The binder covered a surface of its target, an Activator of Hsp90 ATPase homologue 1/2-like C-terminal domain-containing protein from Actinomycetota, that was formed mainly by loops and a neighbouring helix. All complexes were modelled, and every binding outcome was a prediction drawn from them rather than a measurement.

Target sequence: MTRSTTPIVLRQIVVPASVQRAFAVFTQRFGDIKPRDHNLMTAPITDTVLEPRVGGRIYDRAADGGECTWGHVLAFEPPHRLLFSWDIGPNWQVEPDPANRSEVEVRFVAEADDRTRVELEHRNLDRHGPGWEGIRDAVDGDNGWPLYLHRFVTALG

Starting minibinder, 79 residues: DLREEDFENPGVKYLYRRLQRIRRRMRRFPESVRRPARRAVREVIRLLRRLNREGRLVVGIMREISRLLDEIEEYLDEQ

The predicted pose of the binder on its target:
């Protein structure tokens, strides 16, 4: 049991895809992975974009033209590694200071030509300050990373 | 009547604690100051009850609770 004081969430899945395809789908189709009701804006989300470079934004677009940047790419190393910040804090608003953001690392490890282990580590959750356990519990819950990874598997086909 | 133990999610408990701190703070002000804030407090309570009925965390509701709590705090800070 790693829940009460540990500021880390770990998930691992194995998918029937090459490491190139797994990385490409995860990074190019994040709009199919992130549930549309995970929405900090008032208008419906129409798209989610991950800019594929260090310093890139991860943001939602809304039907009214609004945007919400909720992450930033910290490492982009195809086909094996993505690192991005998680900018949403315990008051369910974007953290303007990078020191108050957690980090999500996704590694793609080839087990065979058509088989990839995907390892997700959401760490430094305590950087969000008081209430950070709420973020950990949200991303560790059934509506968090497990749902994102299920939707990723669906996107792979 | 809502209690902290009525919530399972630590994030919802955190926002509930924020509300309780605001309510304690409000008791130190005269009625003329408290009256304008009551509508927002009632709305936060309504949204917390809605989270209990949903049985799951709803991002939009959490955001709206936070916005209202910030608004009440800003109001009280100006008094």
């Amino acid at each position: 049991m790693t829940r009460s004081t540990t500021p880390i969430v770990l998930r691992q899945i194995v998918v029937p895809a090459s490491v190139q395809r797994a990385f490409a789908v995860f990074t190019q189709r994040f709009g199919d992975i992130k549930p549309r009701d995970h929405n900090l804006m008032t208008a419906p989300i129409t798209d989610t974009v991950l800019e594929p470079r260090v310093g890139g934004r991860i943001y939602d677009r809304a039907a009214d033209g609004g945007e919400c940047t909720w992450g930033h790419v910290l490492a982009f190393e195809p086909p094996h590694r993505l690192l991005f910040s998680w900018d949403i804090g315990p008051n369910w608003q974007v953290e303007p200071d990078p020191a108050n953001r957690s980090e999500v690392e996704v590694r793609f490890v080839a087990e065979a030509d058509d088989r990839t282990r995907v390892e997700l580590e959401h760490r430094n959750l305590d950087r969000h300050g008081p209430g950070w356990e709420g973020i950990r519990d949200a991303v560790d819950g059934d509506n968090g990373w497990p749902l994102y990874l299920h939707r990723f598997v669906t996107a792979l086909g | 009547d809502l209690r902290e133990e009525d919530f399972e999610n630590p994030g919802v408990k955190y926002l509930y604690r924020r509300l309780q701190r605001i309510r304690r703070r409000m008791r130190r002000f005269p009625e003329s100051v408290r009256r304008p804030a009551r509508r927002a407090v009632r709305e936060v309570i309504r949204l917390l009850r809605r989270l209990n009925r949903e049985g799951r965390l709803v991002v939009g509701i959490m955001r709206e609770i936070s916005r209202l709590l910030d608004e009440i705090e800003e109001y009280l800070d100006e008094q």

The binder's helix 1 initially lay against target P90, N91 and the stretch from P130 to D137, while helix 3 met target H38, L40 and N91 to Q93. Each mutant was compared with its parent, the best design up to that point.

## Mutant 1

Y14F, R56G and R63K together produced a large predicted loss of affinity. In the parent, Y14 rested against target P90, P130 and G131, loop residue R56 grazed target D37, and R63 hydrogen-bonded to the backbone of target L40. The mutant could not be placed reliably, leaving the cause unresolved.

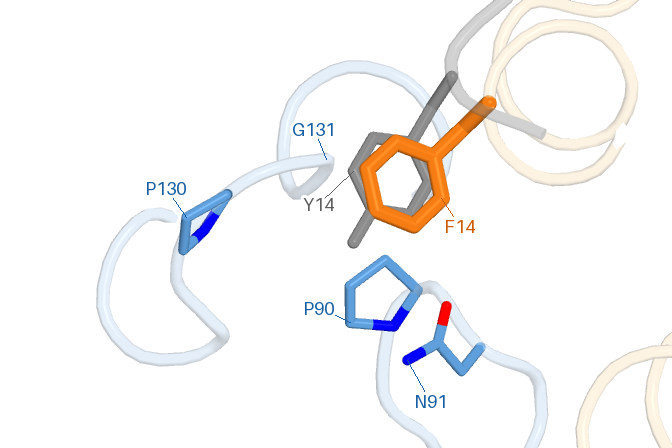
Y14F near target P90, P130 and G131, with the old side chain gray, the new one orange and target residues blue. Only one of the repeated predictions is pictured each time, with dashes for its possible hydrogen bonds; the text goes by what most predictions agree on, which may be fewer bonds.

## Mutant 2

With P10R and R56N, predicted affinity decreased sharply. P10, in binder helix 1, had lain against target E133 and D137. Arginine might seem suited to these acidic neighbours, but no dependable complex emerged, and its effect could not be separated from the removal of charge near target D37.

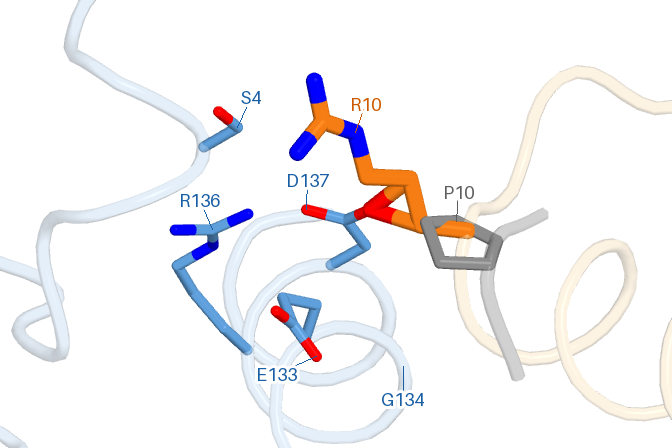
P10R beside target E133, G134 and D137.

## Mutant 3

A large predicted loss followed G11N, R63Q and R67K. Binder G11 and R67 had only brushed target G134 and Q93, respectively. Asparagine may have crowded the helix, or glutamine may have fallen short of target L40, but the modelled arrangement was too uncertain to tell.

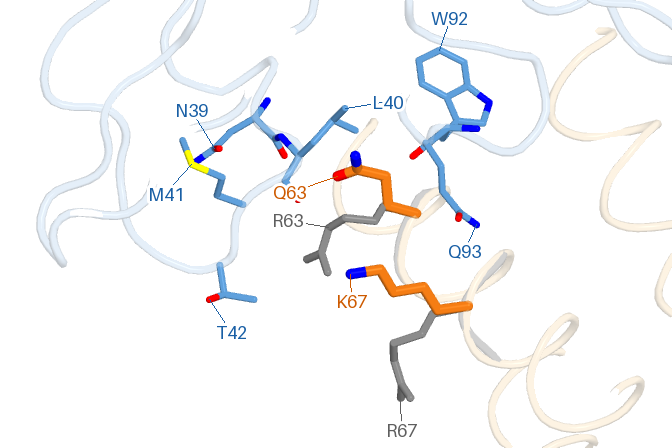
R63Q and R67K, overlaid on the parent's pose, near target L40, W92 and Q93.

## Mutant 4

P10G and G11A gave a predicted gain in affinity. Binder G10 exchanged proline's packing for a backbone hydrogen bond to target D137, plausibly because replacing proline frees an amide NH. A11 settled against target G134, and binder L57 gained contact with target A138. Both mutations were carried forward, their individual contributions unknown.

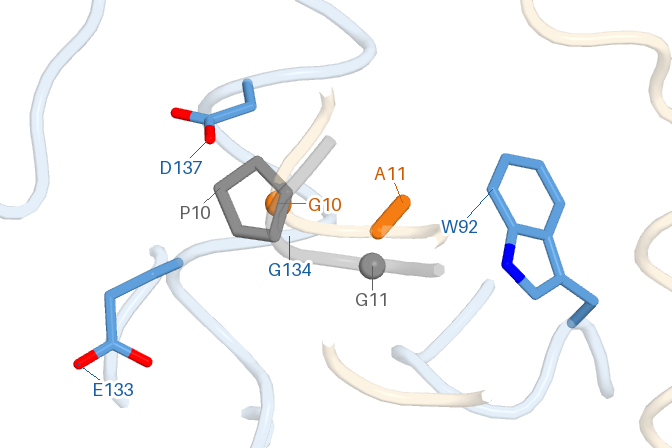
P10G and G11A with target E133, G134 and D137.

## Mutant 5

V59L, R63L and S66F, all in helix 3, greatly decreased predicted affinity. The parent's V59 had touched target H38 and W92, R63 had met target L40, and S66 had hydrogen-bonded to target N91 and Q93. The replacement side chains could form no comparable polar bonds, although no reliable complex showed whether this mattered.

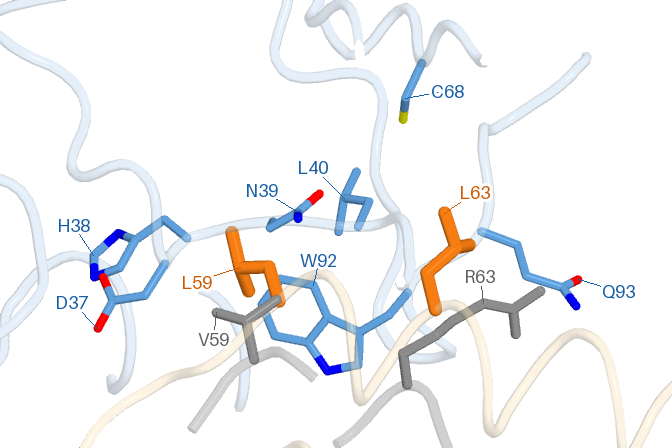
V59L and R63L near target H38, L40 and W92.

## Mutant 6

Combining N9H, A11Y and Y14F brought a large predicted loss. Binder loop residue N9 had scarcely reached target D137, whereas A11 sat directly against target G134. Tyrosine may have been too bulky there, but the mutant's placement remained uncertain.

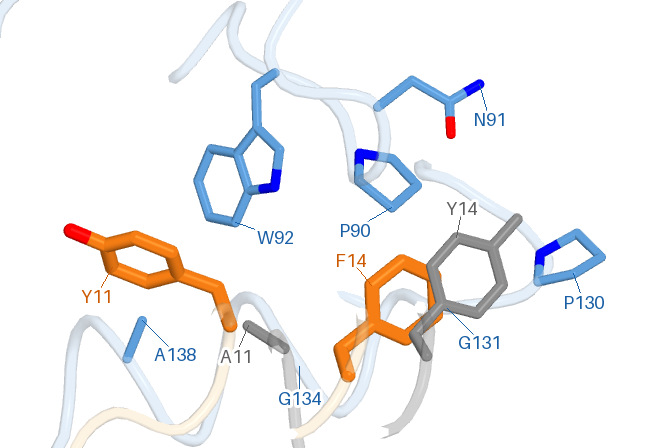
Y14F and A11Y among target P90, G131 and G134.

## Mutant 7

Predicted affinity decreased steeply with G10D, Y14L and L57T. No convincing complex was obtained. Aspartate at binder position 10 might have repelled target D137, while the smaller replacements might have weakened the packing of Y14 against target P90 and of loop residue L57 against target W92 and A138.

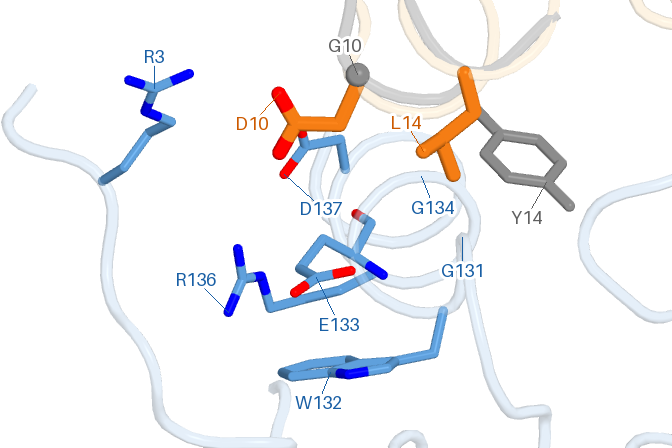
Y14L and G10D, superimposed on the parent's pose, near target G131, E133 and D137.

## Mutant 8

M62E and R63Q caused a large predicted loss. In helix 3 of the parent, M62 had leaned on target W92 and R63 on target L40. A carboxylate is probably a poor substitute for methionine against an indole ring, though the new contacts could not be established.

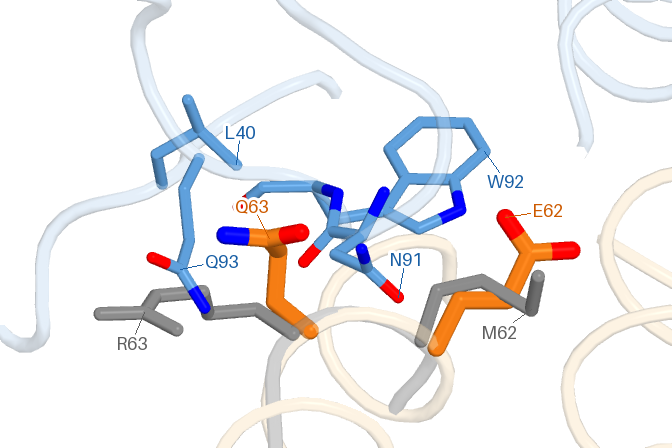
R63Q and M62E, placed on the parent's pose, beside target L40 and W92.

## Mutant 9

For A11D with V59W, the predicted loss was large. Binder W59 retained valine's contacts with target H38 and W92 and also reached N39, L40, W86 and I88. Binder D11 hydrogen-bonded to target W92 and the I135 backbone, while G10 lost its bond to target D137. The cost of partly burying aspartate may have outweighed the added contacts, but neither mutation was tested alone.

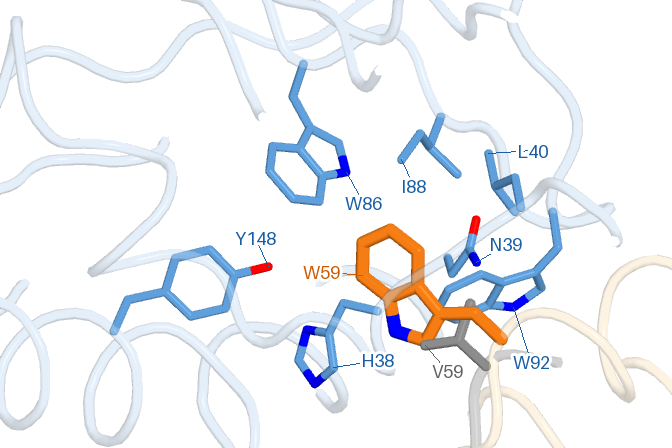
V59W among target H38, L40, W86, I88 and W92.

## Mutant 10

Y14N and R18S decreased predicted affinity substantially. These helix 1 mutations removed the ring that had covered target P90, P130 and G131 and the long side chain that had hydrogen-bonded to target N91. The shorter residues perhaps could not span the gap, although no trustworthy placement was found.

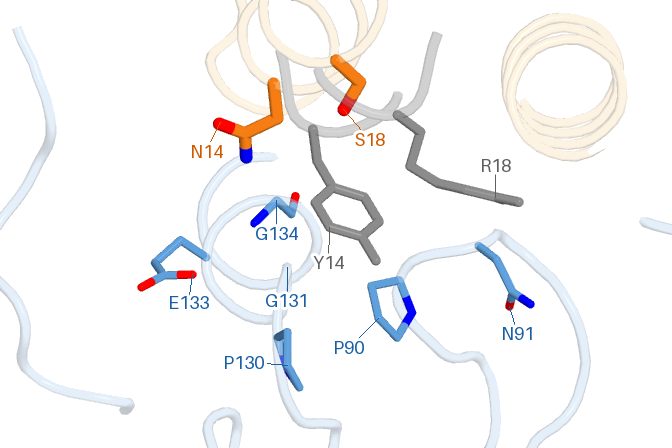
Y14N and R18S near target P90, N91 and P130.

## Mutant 11

Pairing L57N with G60Y led to a large predicted loss. Binder L57 had contacted target W92 and A138, with a backbone hydrogen bond to N143, and G60 had skimmed target N39. Neither replacement held a consistent contact. The binder moved, rearranging the packing of helix 1 and losing G10's bond to target D137, possibly for want of leucine's hydrophobic support.

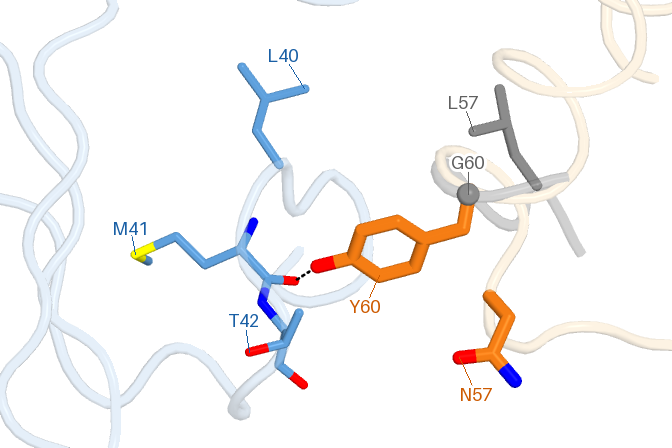
L57N and G60Y, with the parent overlaid on the new pose, and target L40, M41 and T42.

## Mutant 12

A large decrease in predicted affinity accompanied Y14S and L57Q. Both put polar side chains where the binder had packed, near target P90 and W92 respectively. Reduced hydrophobic contact was a plausible cause, but the complex was poorly defined.

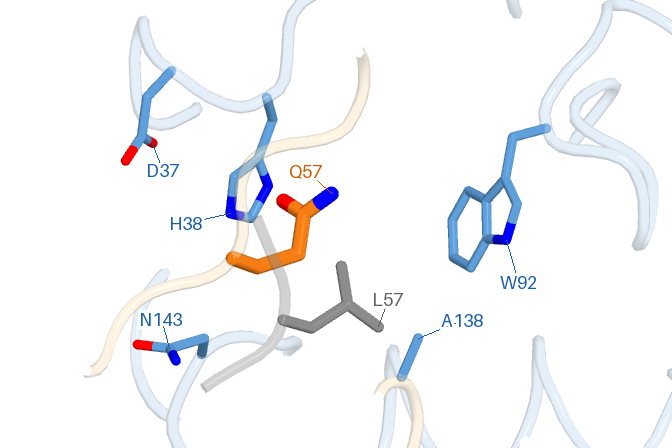
L57Q beside target W92, A138 and N143.

## Mutant 13

L57K and M62W resulted in a large predicted loss. Both original binder residues had rested against target W92, which may have accommodated neither a charge nor a bulkier ring. Without a credible bound arrangement, these possibilities could not be distinguished.

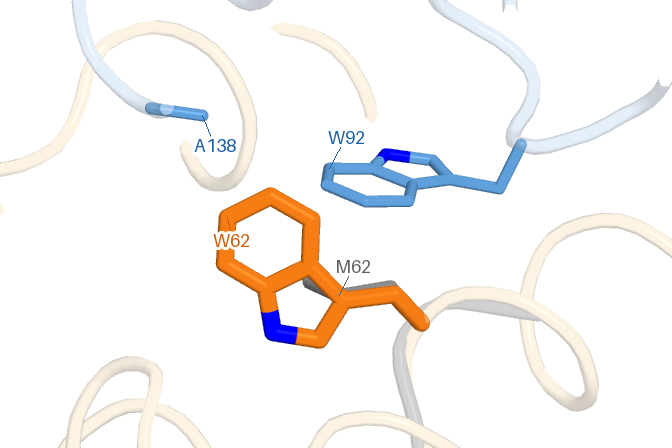
M62W, overlaid on the parent's pose, with target W92 and A138.

## Mutant 14

With R18N, M62I and S66Y, predicted affinity decreased greatly. Binder R18 and S66 had hydrogen-bonded to target N91, with M62 against the adjacent W92. Shortening, branching and enlarging the side chains around this loop may have spoiled the fit, although the mutant's position was unresolved.

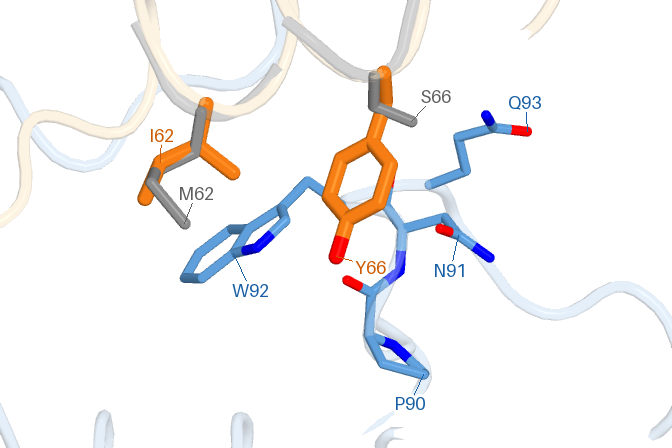
S66Y and M62I, superimposed on the parent's pose, near target N91, W92 and Q93.

## Mutant 15

V59W, G60L and S66V yielded a predicted gain. Binder W59 nestled among target K34, H38, L40, W86, I88 and W92, and its backbone hydrogen-bonded to that of D37. L60 met target L40, while V66 stayed against target N91 without serine's hydrogen bonds. The binder also shifted: A11 moved from target G134 to A138, Y14 left target P90 and gained E133 and G134, and G10 lost its bond to target D137.

Broader hydrophobic packing probably helped. However, V59W had also accompanied a large predicted loss alongside A11D, so the gain could be assigned only to the combination. All three mutations were retained.

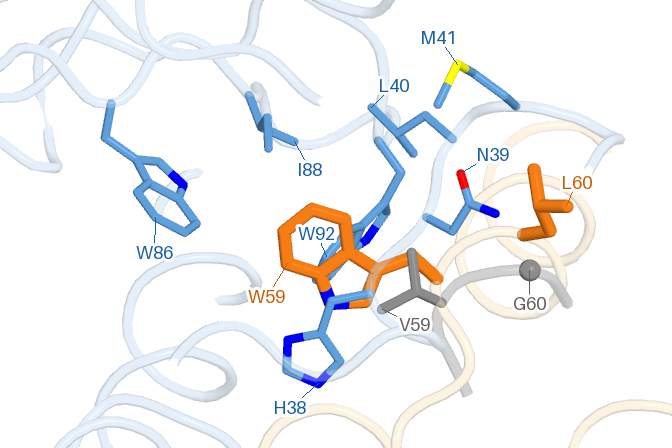
V59W and G60L among target H38, L40, W86, I88 and W92.

## Mutant 16

Predicted affinity increased with the loop mutations N9D and R56K. Binder D9 hydrogen-bonded to target N143, which asparagine had only grazed, and K56 preserved arginine's packing and salt bridge with target D37. Binder R17 also gained a salt bridge to target D137. The added polar contacts may have accounted for the gain, and both mutations were kept.

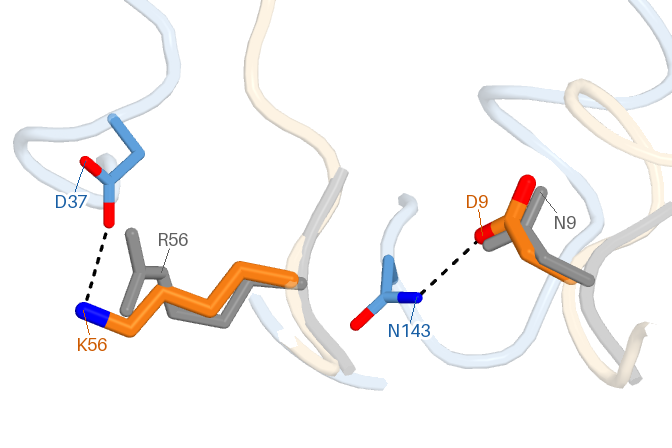
R56K and N9D with target D37 and N143.

## The resulting design

Mutant 16 was the best design overall, carrying N9D, P10G, G11A, R56K, V59W, G60L and S66V, with a large predicted gain over the start.

Final sequence: DLREEDFEDGAVKYLYRRLQRIRRRMRRFPESVRRPARRAVREVIRLLRRLNREGKLVWLIMREIVRLLDEIEEYLDEQ

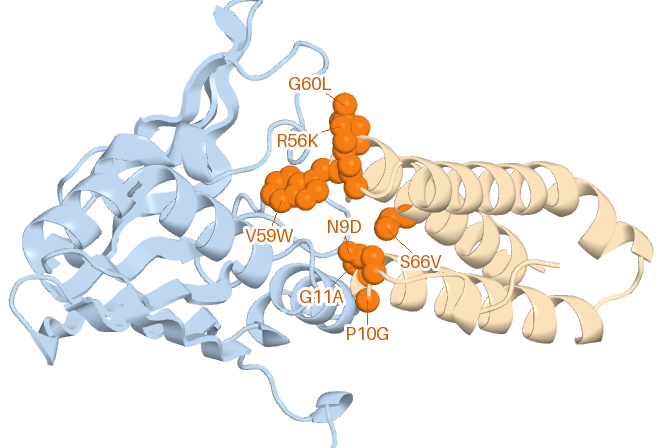
The final complex, with the target pale blue, the binder pale orange and side chains that differ from the start as orange spheres.

The predictions favored a hydrophobic centre on binder helix 3: tryptophan at 59 among target H38, L40, W86, I88 and W92, leucine at 60 against L40, methionine at 62 against W92, and compact valine at 66 against N91. They also favored small residues at binder positions 10 and 11, tyrosine at 14 and leucine at 57. Around these, binder D9, R17, K56 and R63 supplied polar partners for target N143, D137, D37 and the L40 backbone, respectively.

Because mutations always came in groups, the warnings applied to combinations. The predictions disfavored those that placed charge at binder position 10, bulk or charge at 11 or 62, polar residues at 57 or aromatic rings at 60 or 66, and those that replaced Y14, R18 or R63.